The binder covered a mostly helical surface of a DUF2218 domain-containing protein from Alcanivoracaceae, where arginines and histidines lay alongside aromatic side chains and a loop contributed a glutamate.

Target sequence: MATSNATIETIEGARYLRRLCKHWSHKFAVSFDDTHGEVPFSDEASLTLSATDTALHLQLTHVDADALPQLQQVVVDHLQRFAGDSVLAITWTPG

Starting minibinder, 76 residues: SEEEEERRIRRRKYEILKFMASIVDENKEKFSRDDLDYFADVIMALEDFDLPFEEFLRVFREFLRRFRRALRRANQ

Predicted starting complex, target first:
């Protein structure tokens, strides 16, 4: 089980969390509240989100570490669409 | 014929998505941030998920109901 983490400095963290969780609720059994979300992409892969007033924390897990870069890019692409013209600085680190 | 029907459905979905984006853009200054977030998020979902056409249309009709309601609020 491989893990990847990112922390995005933003005051919009709860807003991004809500929009992303609502988006993926169309396909996955997402659970979330105002500050925490879990997106089970599959039995092999999931995303956890945690929001504070100043940050959005992300954790991706996958059974295959070689699959993490593609999944990371999917998450980044969706968040950047929500951010519009604001550029999000997202750096993934191993967990 | 199944391939022709699938191409026809994809074309109709594309045209509906372009229409949705255009009416939001034409009126974007009138809407609240929450309404704009909703409209953008519905469009993203319809783009991302290959819904059966019946379900696609159901979502589109709900989008239109919300859109019309938002316009009425803006005109009051």
């Amino acid at each position: 089980m491989a893990t990847s983490n990112a922390t995005i400095e933003t005051i919009e963290g709860a807003r991004y969390l809500r929009r992303l969780c609502k988006h993926w609720s169309h396909k996955f059994a997402v659970s979330f509240d105002d500050t925490h979300g879990e997106v089970p992409f599959s039995d092999e892969a999931s995303l956890t989100l945690s929001a504070t007033d100043t940050a959005l924390h992300l954790q991706l897990t996958h059974v295959d570490a070689d699959a993490l870069p593609q999944l990371q890019q999917v998450v980044v692409d969706h968040l950047q669409r929500f951010a519009g013209d604001s550029v999000l600085a997202i750096t993934w680190t191993p967990g | 014929s199944e391939e022709e029907e699938e191409r026809r459905i994809r074309r109709r979905k594309y045209e509906i998505l372009k229409f949705m984006a255009s009416i939001v853009d034409e009126n974007k200054e009138k809407f609240s941030r929450d309404d704009l977030d909703y409209f953008a998020d519905v469009i993203m979902a319809l783009e991302d998920f290959d819904l059966p056409f019946e379900e696609f249309l159901r979502v589109f009709r709900e989008f239109l109901r919300r859109f019309r309601r938002a316009l009425r609020r803006a005109n009051q």

All structures and binding effects described here, however plausible, were computed rather than measured. Substitutions were made only in the binder, each time in the parent sequence, meaning the best design up to that point.

## Mutant 1

Arg33Ser+Phe49Asn replaced a helix 2 arginine, which formed a salt bridge with target Glu12 and lay against the like-charged Arg15, and a loop phenylalanine nestled among target His23, Trp24, His26 and Lys27. Built from the starting design, this mutant was predicted to be the weaker binder. It could not be placed reliably on the target, perhaps because small polar residues supplied neither the charge pairing nor the aromatic packing.

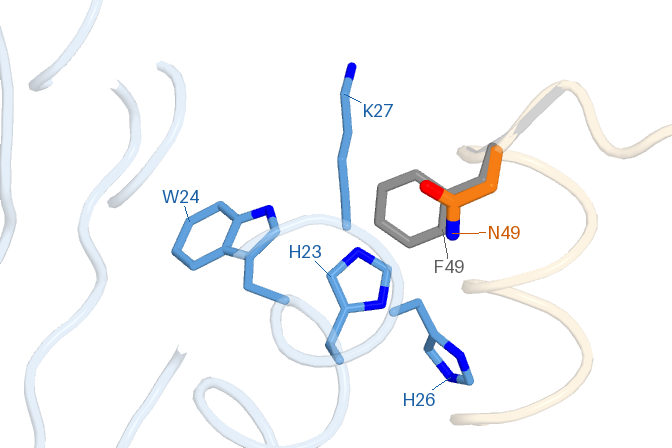
Phe49Asn is overlaid on the parent pose, with the old side chain gray, the new one orange and target His23, Trp24, His26 and Lys27 blue. The close-ups each come from a single predicted structure, whose polar contacts are dashed; the description keeps to bonds found in a majority of the models.

## Mutant 2

Asp37His+Met44Pro altered helix 2, where the aspartate paired with target Arg15 and Arg19 and the methionine rested against target His23, Arg81 and Phe82. The predicted effect was strongly unfavorable for binding, and no dependable pose emerged. Histidine lacks the negative charge and proline tends to break helices, so either could have been responsible.

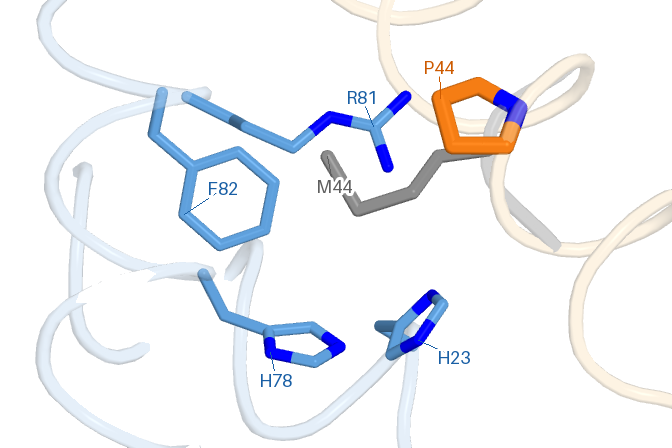
Met44Pro is overlaid on the parent pose beside target His23, His78, Arg81 and Phe82.

## Mutant 3

Arg33Asp+Asp41Arg reversed the charges that paired with target Glu12 and Arg19, respectively. Once these substitutions were made, the modelled interaction was severely undermined. The new contacts were uncertain, but both positions would probably have faced a like charge.

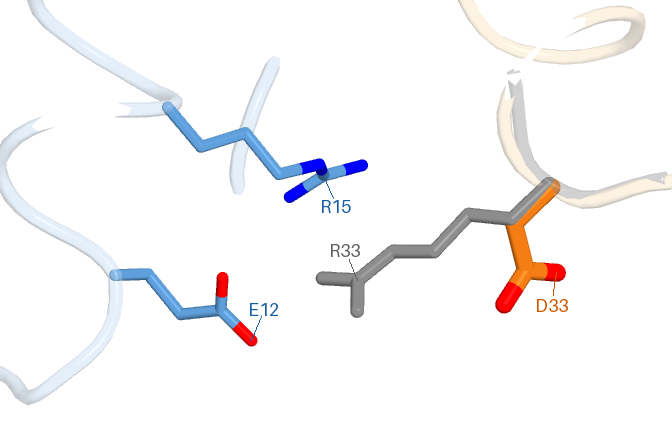
Arg33Asp is superimposed on the parent pose near target Glu12 and Arg15.

## Mutant 4

Asp37Glu+Ala45Ile lengthened the acid paired with target Arg15 and Arg19 and enlarged a helix 2 alanine that only grazed target His23 and His26. The mutant was predicted to be by far the stronger binder and became the parent sequence.

Binder Glu37 kept the salt bridges and now lay against Arg15 as well as Arg19. Ile45 packed against target His26, and binder Asp34 gained a salt bridge to target Arg15. Longer reach, nonpolar cover for the histidine ring, or both could explain the gain.

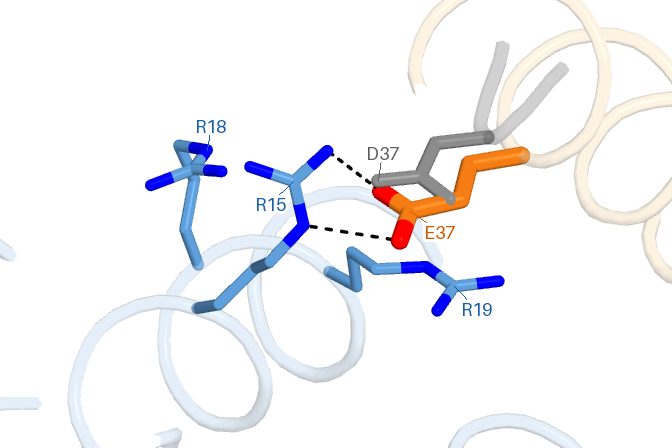
Asp37Glu is shown with target Arg15, Arg18 and Arg19.

## Mutant 5

Asp34Val+Glu37Gln+Met44Gln+Glu47Trp removed helix 2 acids that paired with target Arg15, Arg19 and Arg81, along with the methionine beside target His23 and Phe82. The computed effect on binding was highly unfavorable, leaving no trustworthy pose. Loss of charge complementarity was a likely cause, although individual contributions could not be separated.

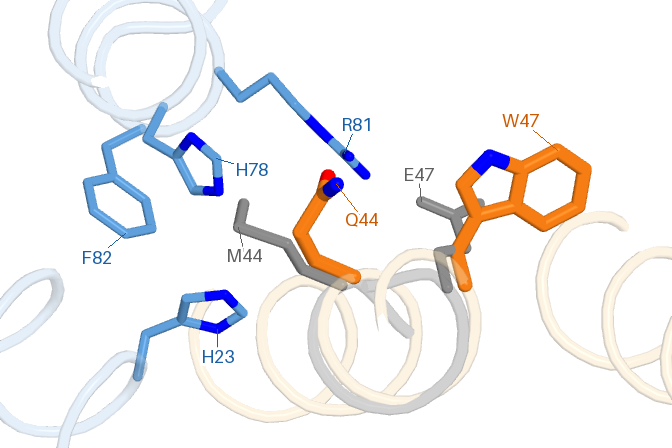
Met44Gln+Glu47Trp is overlaid on the parent pose with target His23, His78, Arg81 and Phe82.

## Mutant 6

Glu47Gln exchanged the acid paired with target Arg81 for a neutral amide. With this change alone, the predicted interaction was greatly weakened, and the binder's placement became uncertain. Because glutamine is nearly the same size as glutamate, the negative charge appeared to be what mattered.

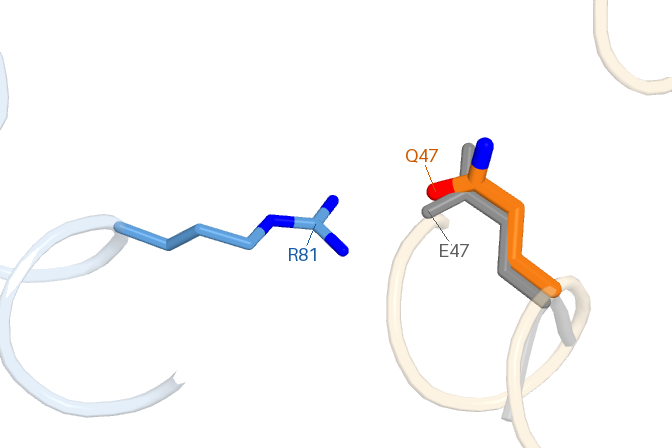
Glu47Gln is superimposed on the parent pose beside target Arg81.

## Mutant 7

Asp41Glu+Glu47Trp changed the salt-bridge partners of target Arg19 and Arg81, respectively. Compared with the parent sequence, the mutant was predicted to be much the weaker binder. No reliable complex was obtained. Losing the charge at position 47 may have sufficed, as in mutant 6, which left the effect of the longer acid unresolved.

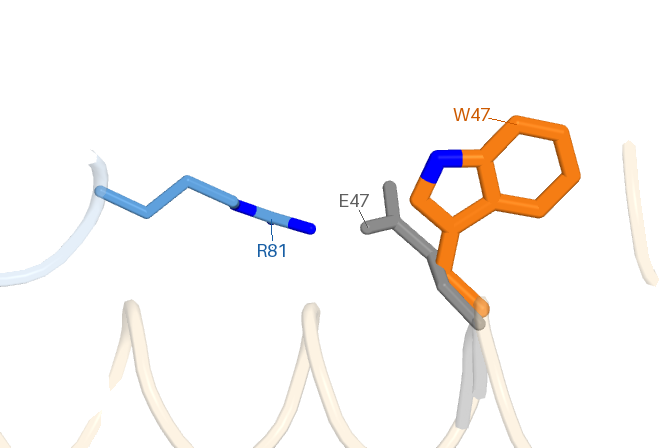
Glu47Trp is overlaid on the parent pose next to target Arg81.

## Mutant 8

Arg33Asp+Glu37Asp+Ile45Gln+Phe49Ser altered charged residues facing target Glu12, Arg15 and Arg19, and nonpolar residues covering target His23, His26 and Lys27. The predicted effect was very unfavorable for binding.

The binder shifted, and its Asp37 paired with target Arg18, Arg19 and Lys22, while Asp33 merely brushed Arg18. Gln45 hydrogen-bonded to target His26, but Ser49 found no lasting partner, and binder Asp34 and Asp41 lost their salt bridges. The new contacts apparently could not make up for the original pairing and aromatic packing.

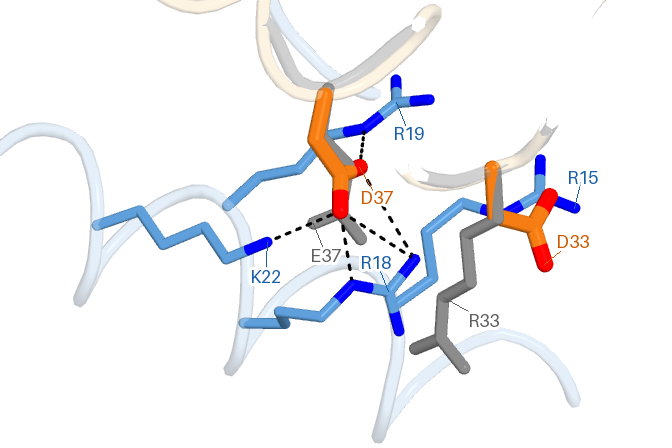
Glu37Asp+Arg33Asp is shown with target Arg15, Arg18, Arg19 and Lys22, with the parent binder overlaid on the new pose.

## Mutant 9

Met44Ser+Ile45Ser+Asp48His+Phe49Ile replaced the residues covering the target's histidine-rich patch, including the helix 2 aspartate hydrogen-bonded to target His23 and His78. Once they were replaced, the computed interaction was badly undermined, with no well-defined pose. Reduced nonpolar surface and disrupted hydrogen bonds were both plausible causes.

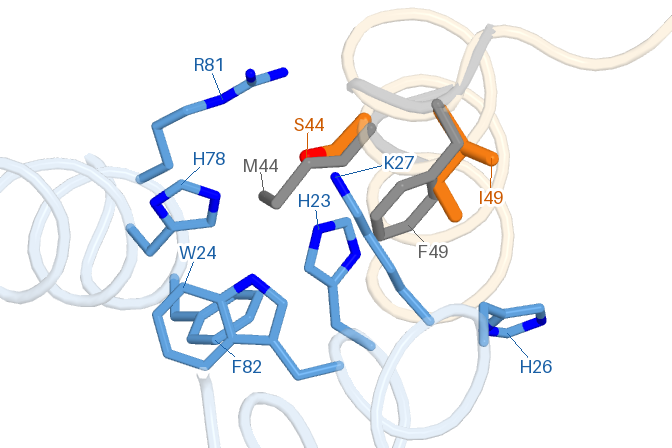
Phe49Ile+Met44Ser is overlaid on the parent pose among target His23, Trp24, His26, Lys27, His78, Arg81 and Phe82.

## Mutant 10

Glu3Ser+Glu37Asp+Val42Ala+Val59Ile shortened the acid facing target Arg15 and Arg19 and changed residues in helices 1, 2 and 3 that had no persistent target contact. The mutant was predicted to be neither appreciably stronger nor weaker, and the parent sequence was retained.

Binder Asp37 still paired with those arginines, Asp34 lost its salt bridge, and Met44 reached target His78. Either acid therefore seemed acceptable at position 37, hinting that Ile45 mattered in mutant 4, although it was never tested alone.

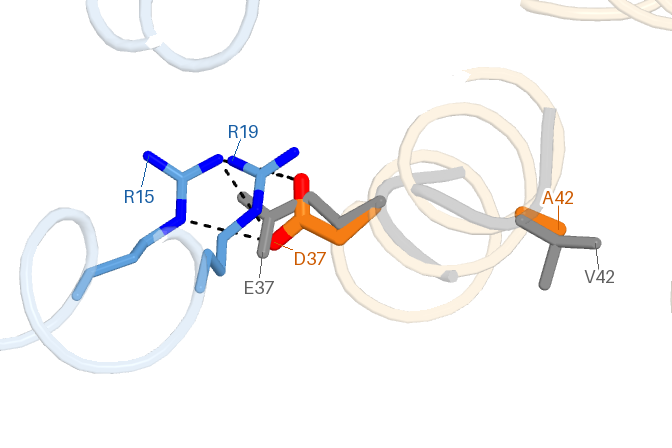
Glu37Asp+Val42Ala is shown with target Arg15 and Arg19.

## Mutant 11

Met44Phe put an aromatic ring in place of the flexible side chain touching target His23, Arg81 and Phe82. The predicted effect was favorable for binding, and the substitution was carried forward. Phe44 kept those contacts and added target His78, suggesting that a broad, rigid ring fitted this ring-lined site more fully.

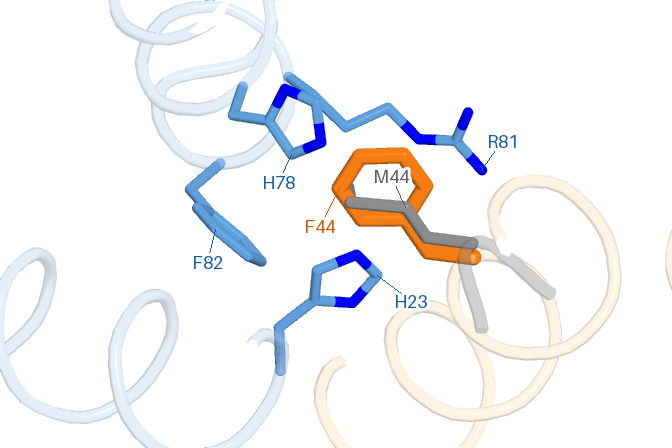
Met44Phe is shown among target His23, His78, Arg81 and Phe82.

## Mutant 12

Leu46Asn changed a helix 2 leucine that made no sustained contact with the target. Once asparagine was introduced, the modelled interaction was sharply weakened, and no reliable pose remained. Interface contacts did not explain this. The leucine may have supported the binder's own fold, a role ill suited to a polar residue with low helix propensity.

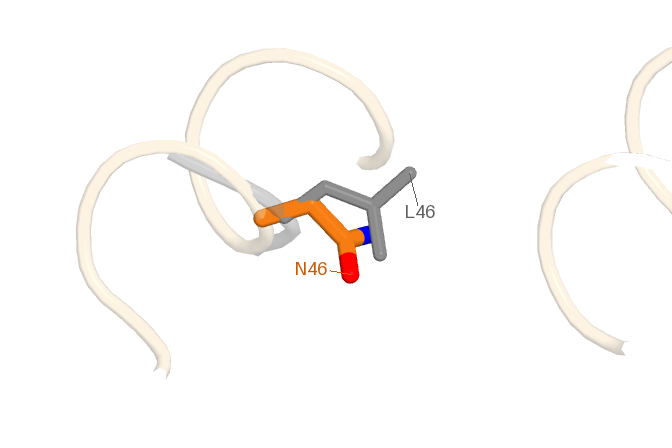
Leu46Asn is overlaid on the parent pose, with no target residue near enough to be drawn.

## Mutant 13

Asp41Glu added a methylene group to the acid paired with target Arg19. The mutant was predicted to bind far more weakly than the parent sequence, and its contacts could not be assigned with confidence. Since the charge was unchanged, position 41 seemed sensitive to side-chain length in a way that position 37 was not.

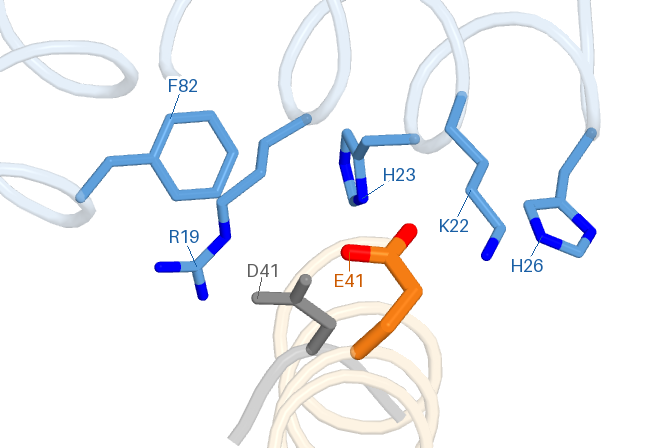
Asp41Glu is shown with target Arg19, Lys22, His23, His26 and Phe82.

## Mutant 14

Arg33Gln+Glu47Gln neutralized the partners of target Glu12 and Arg81. The computed effect was strongly unfavorable for binding, and the pose was unresolved. Glu47Gln alone had produced a large predicted loss, so little could be inferred about position 33.

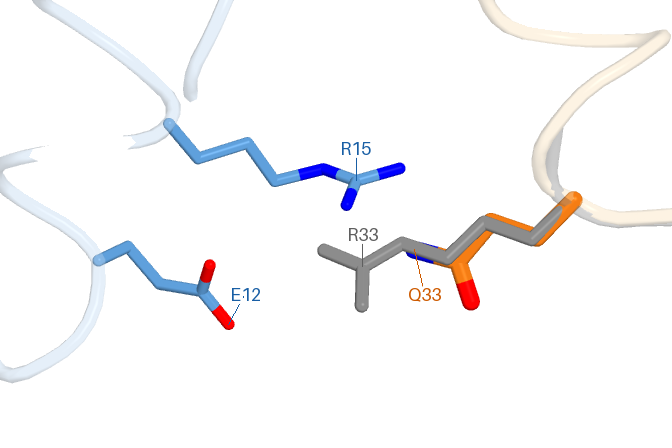
Arg33Gln is superimposed on the parent pose near target Glu12 and Arg15.

## Mutant 15

Phe44Asn+Glu47Ser removed the ring lying against target His23, His78, Arg81 and Phe82, together with the acid paired with Arg81. With both changes made, the predicted interaction was greatly undermined. No credible placement was found, probably because short, neutral side chains could neither fill the aromatic site nor balance the arginine's charge.

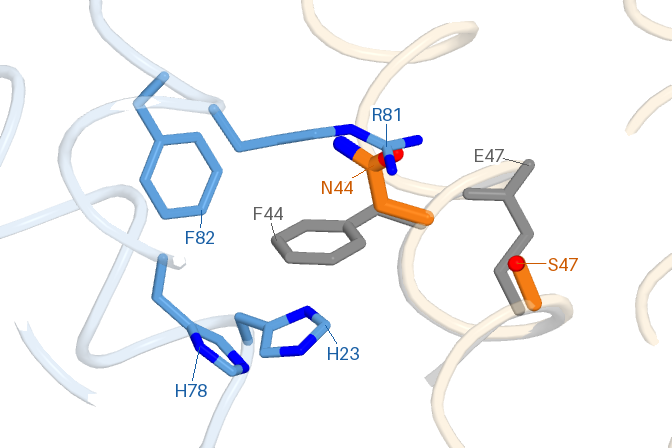
Phe44Asn+Glu47Ser is overlaid on the parent pose beside target His23, His78, Arg81 and Phe82.

## Mutant 16

Asp25Glu+Ala40Ser+Val42Ala+Val59Ile spanned helices 1 to 3. Of the original residues, only Ala40 approached the target, grazing its Arg81. The mutant was predicted to be the stronger binder and became the parent sequence.

Ser40 still only skimmed target Arg81, Ile59 lightly touched target His26, and Glu25 and Ala42 made no lasting contact, so the interface offered no clear explanation. A subtle change in helix packing was possible, but no single substitution could be credited, and Val42Ala+Val59Ile had also been present in the neutral mutant 10.

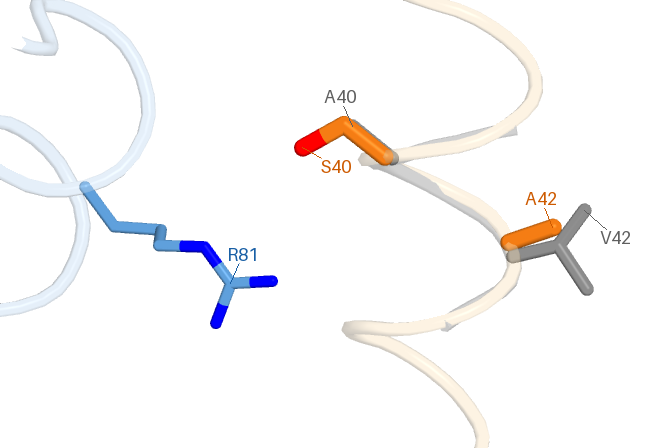
Ala40Ser+Val42Ala is shown with target Arg81.

## Mutant 17

Phe44Met+Glu47Lys restored methionine at the site formed by target His23, His78, Arg81 and Phe82 and reversed the charge facing Arg81. The predicted effect on binding was highly unfavorable. The binder moved, leaving Met44 against only target His78 and Arg81, and Lys47 without a stable partner. Charge repulsion probably compounded the loss of the ring.

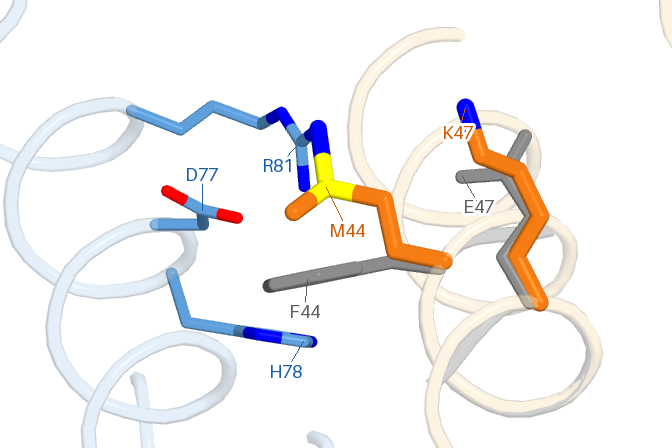
Phe44Met+Glu47Lys is shown with target Asp77, His78 and Arg81, with the parent binder overlaid on the new pose.

## Mutant 18

Glu37Arg reversed the charge paired with target Arg15 and Arg19. Once it was made, the computed interaction was severely undermined, and the binder had no dependable pose. Repulsion from the target arginines was the likely reason, consistent with a position that accepted either acid.

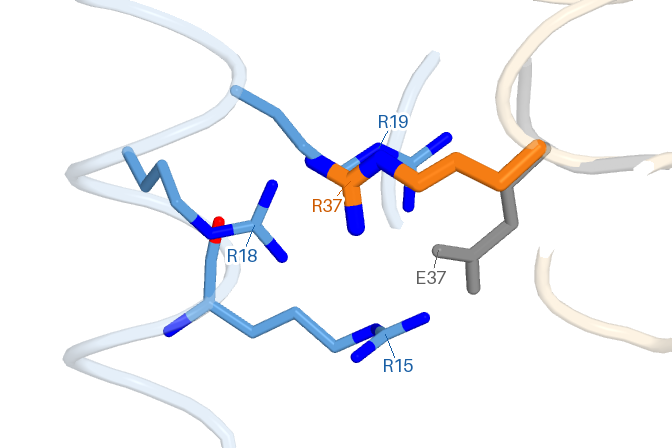
Glu37Arg is overlaid on the parent pose near target Arg15, Arg18 and Arg19.

## Resulting design and target preferences

The best design overall was mutant 16, which differed from the start by Asp25Glu+Asp37Glu+Ala40Ser+Val42Ala+Met44Phe+Ala45Ile+Val59Ile. It was predicted to bind far better than the starting design, through a confidently modelled interface.

Final sequence: SEEEEERRIRRRKYEILKFMASIVEENKEKFSRDDLEYFSDAIFILEDFDLPFEEFLRIFREFLRRFRRALRRANQ

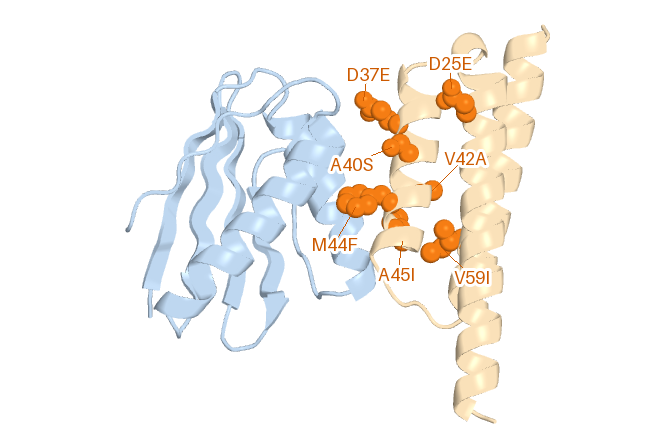
The whole final complex is shown with the target pale blue, the binder pale orange and the side chains that differ from the start as orange spheres.

The predictions favored an acidic face on binder helix 2 opposite the target's arginines: glutamate at 47 for Arg81, aspartate rather than glutamate at 41 for Arg19, and either acid at 37 for Arg15 and Arg19. Binder Asp34 and Arg33 added pairing with target Arg15 and Glu12, respectively, although neither was tested alone.

Over the histidine-rich patch, the predictions favored phenylalanine above methionine at binder position 44. Support for nonpolar Ile45 against target His26, for Asp48 hydrogen-bonding to target His23 and His78, and for aromatic Phe49 against target His23, Trp24, His26 and Lys27 came only from combined substitutions.

The changes most clearly disfavored were a positive charge at binder position 37, a longer acid at 41, loss of the charge at 47, and asparagine in place of Leu46, even though that leucine lay outside the interface. Proline within helix 2 and small polar replacements for the bulky interface residues also appeared best avoided.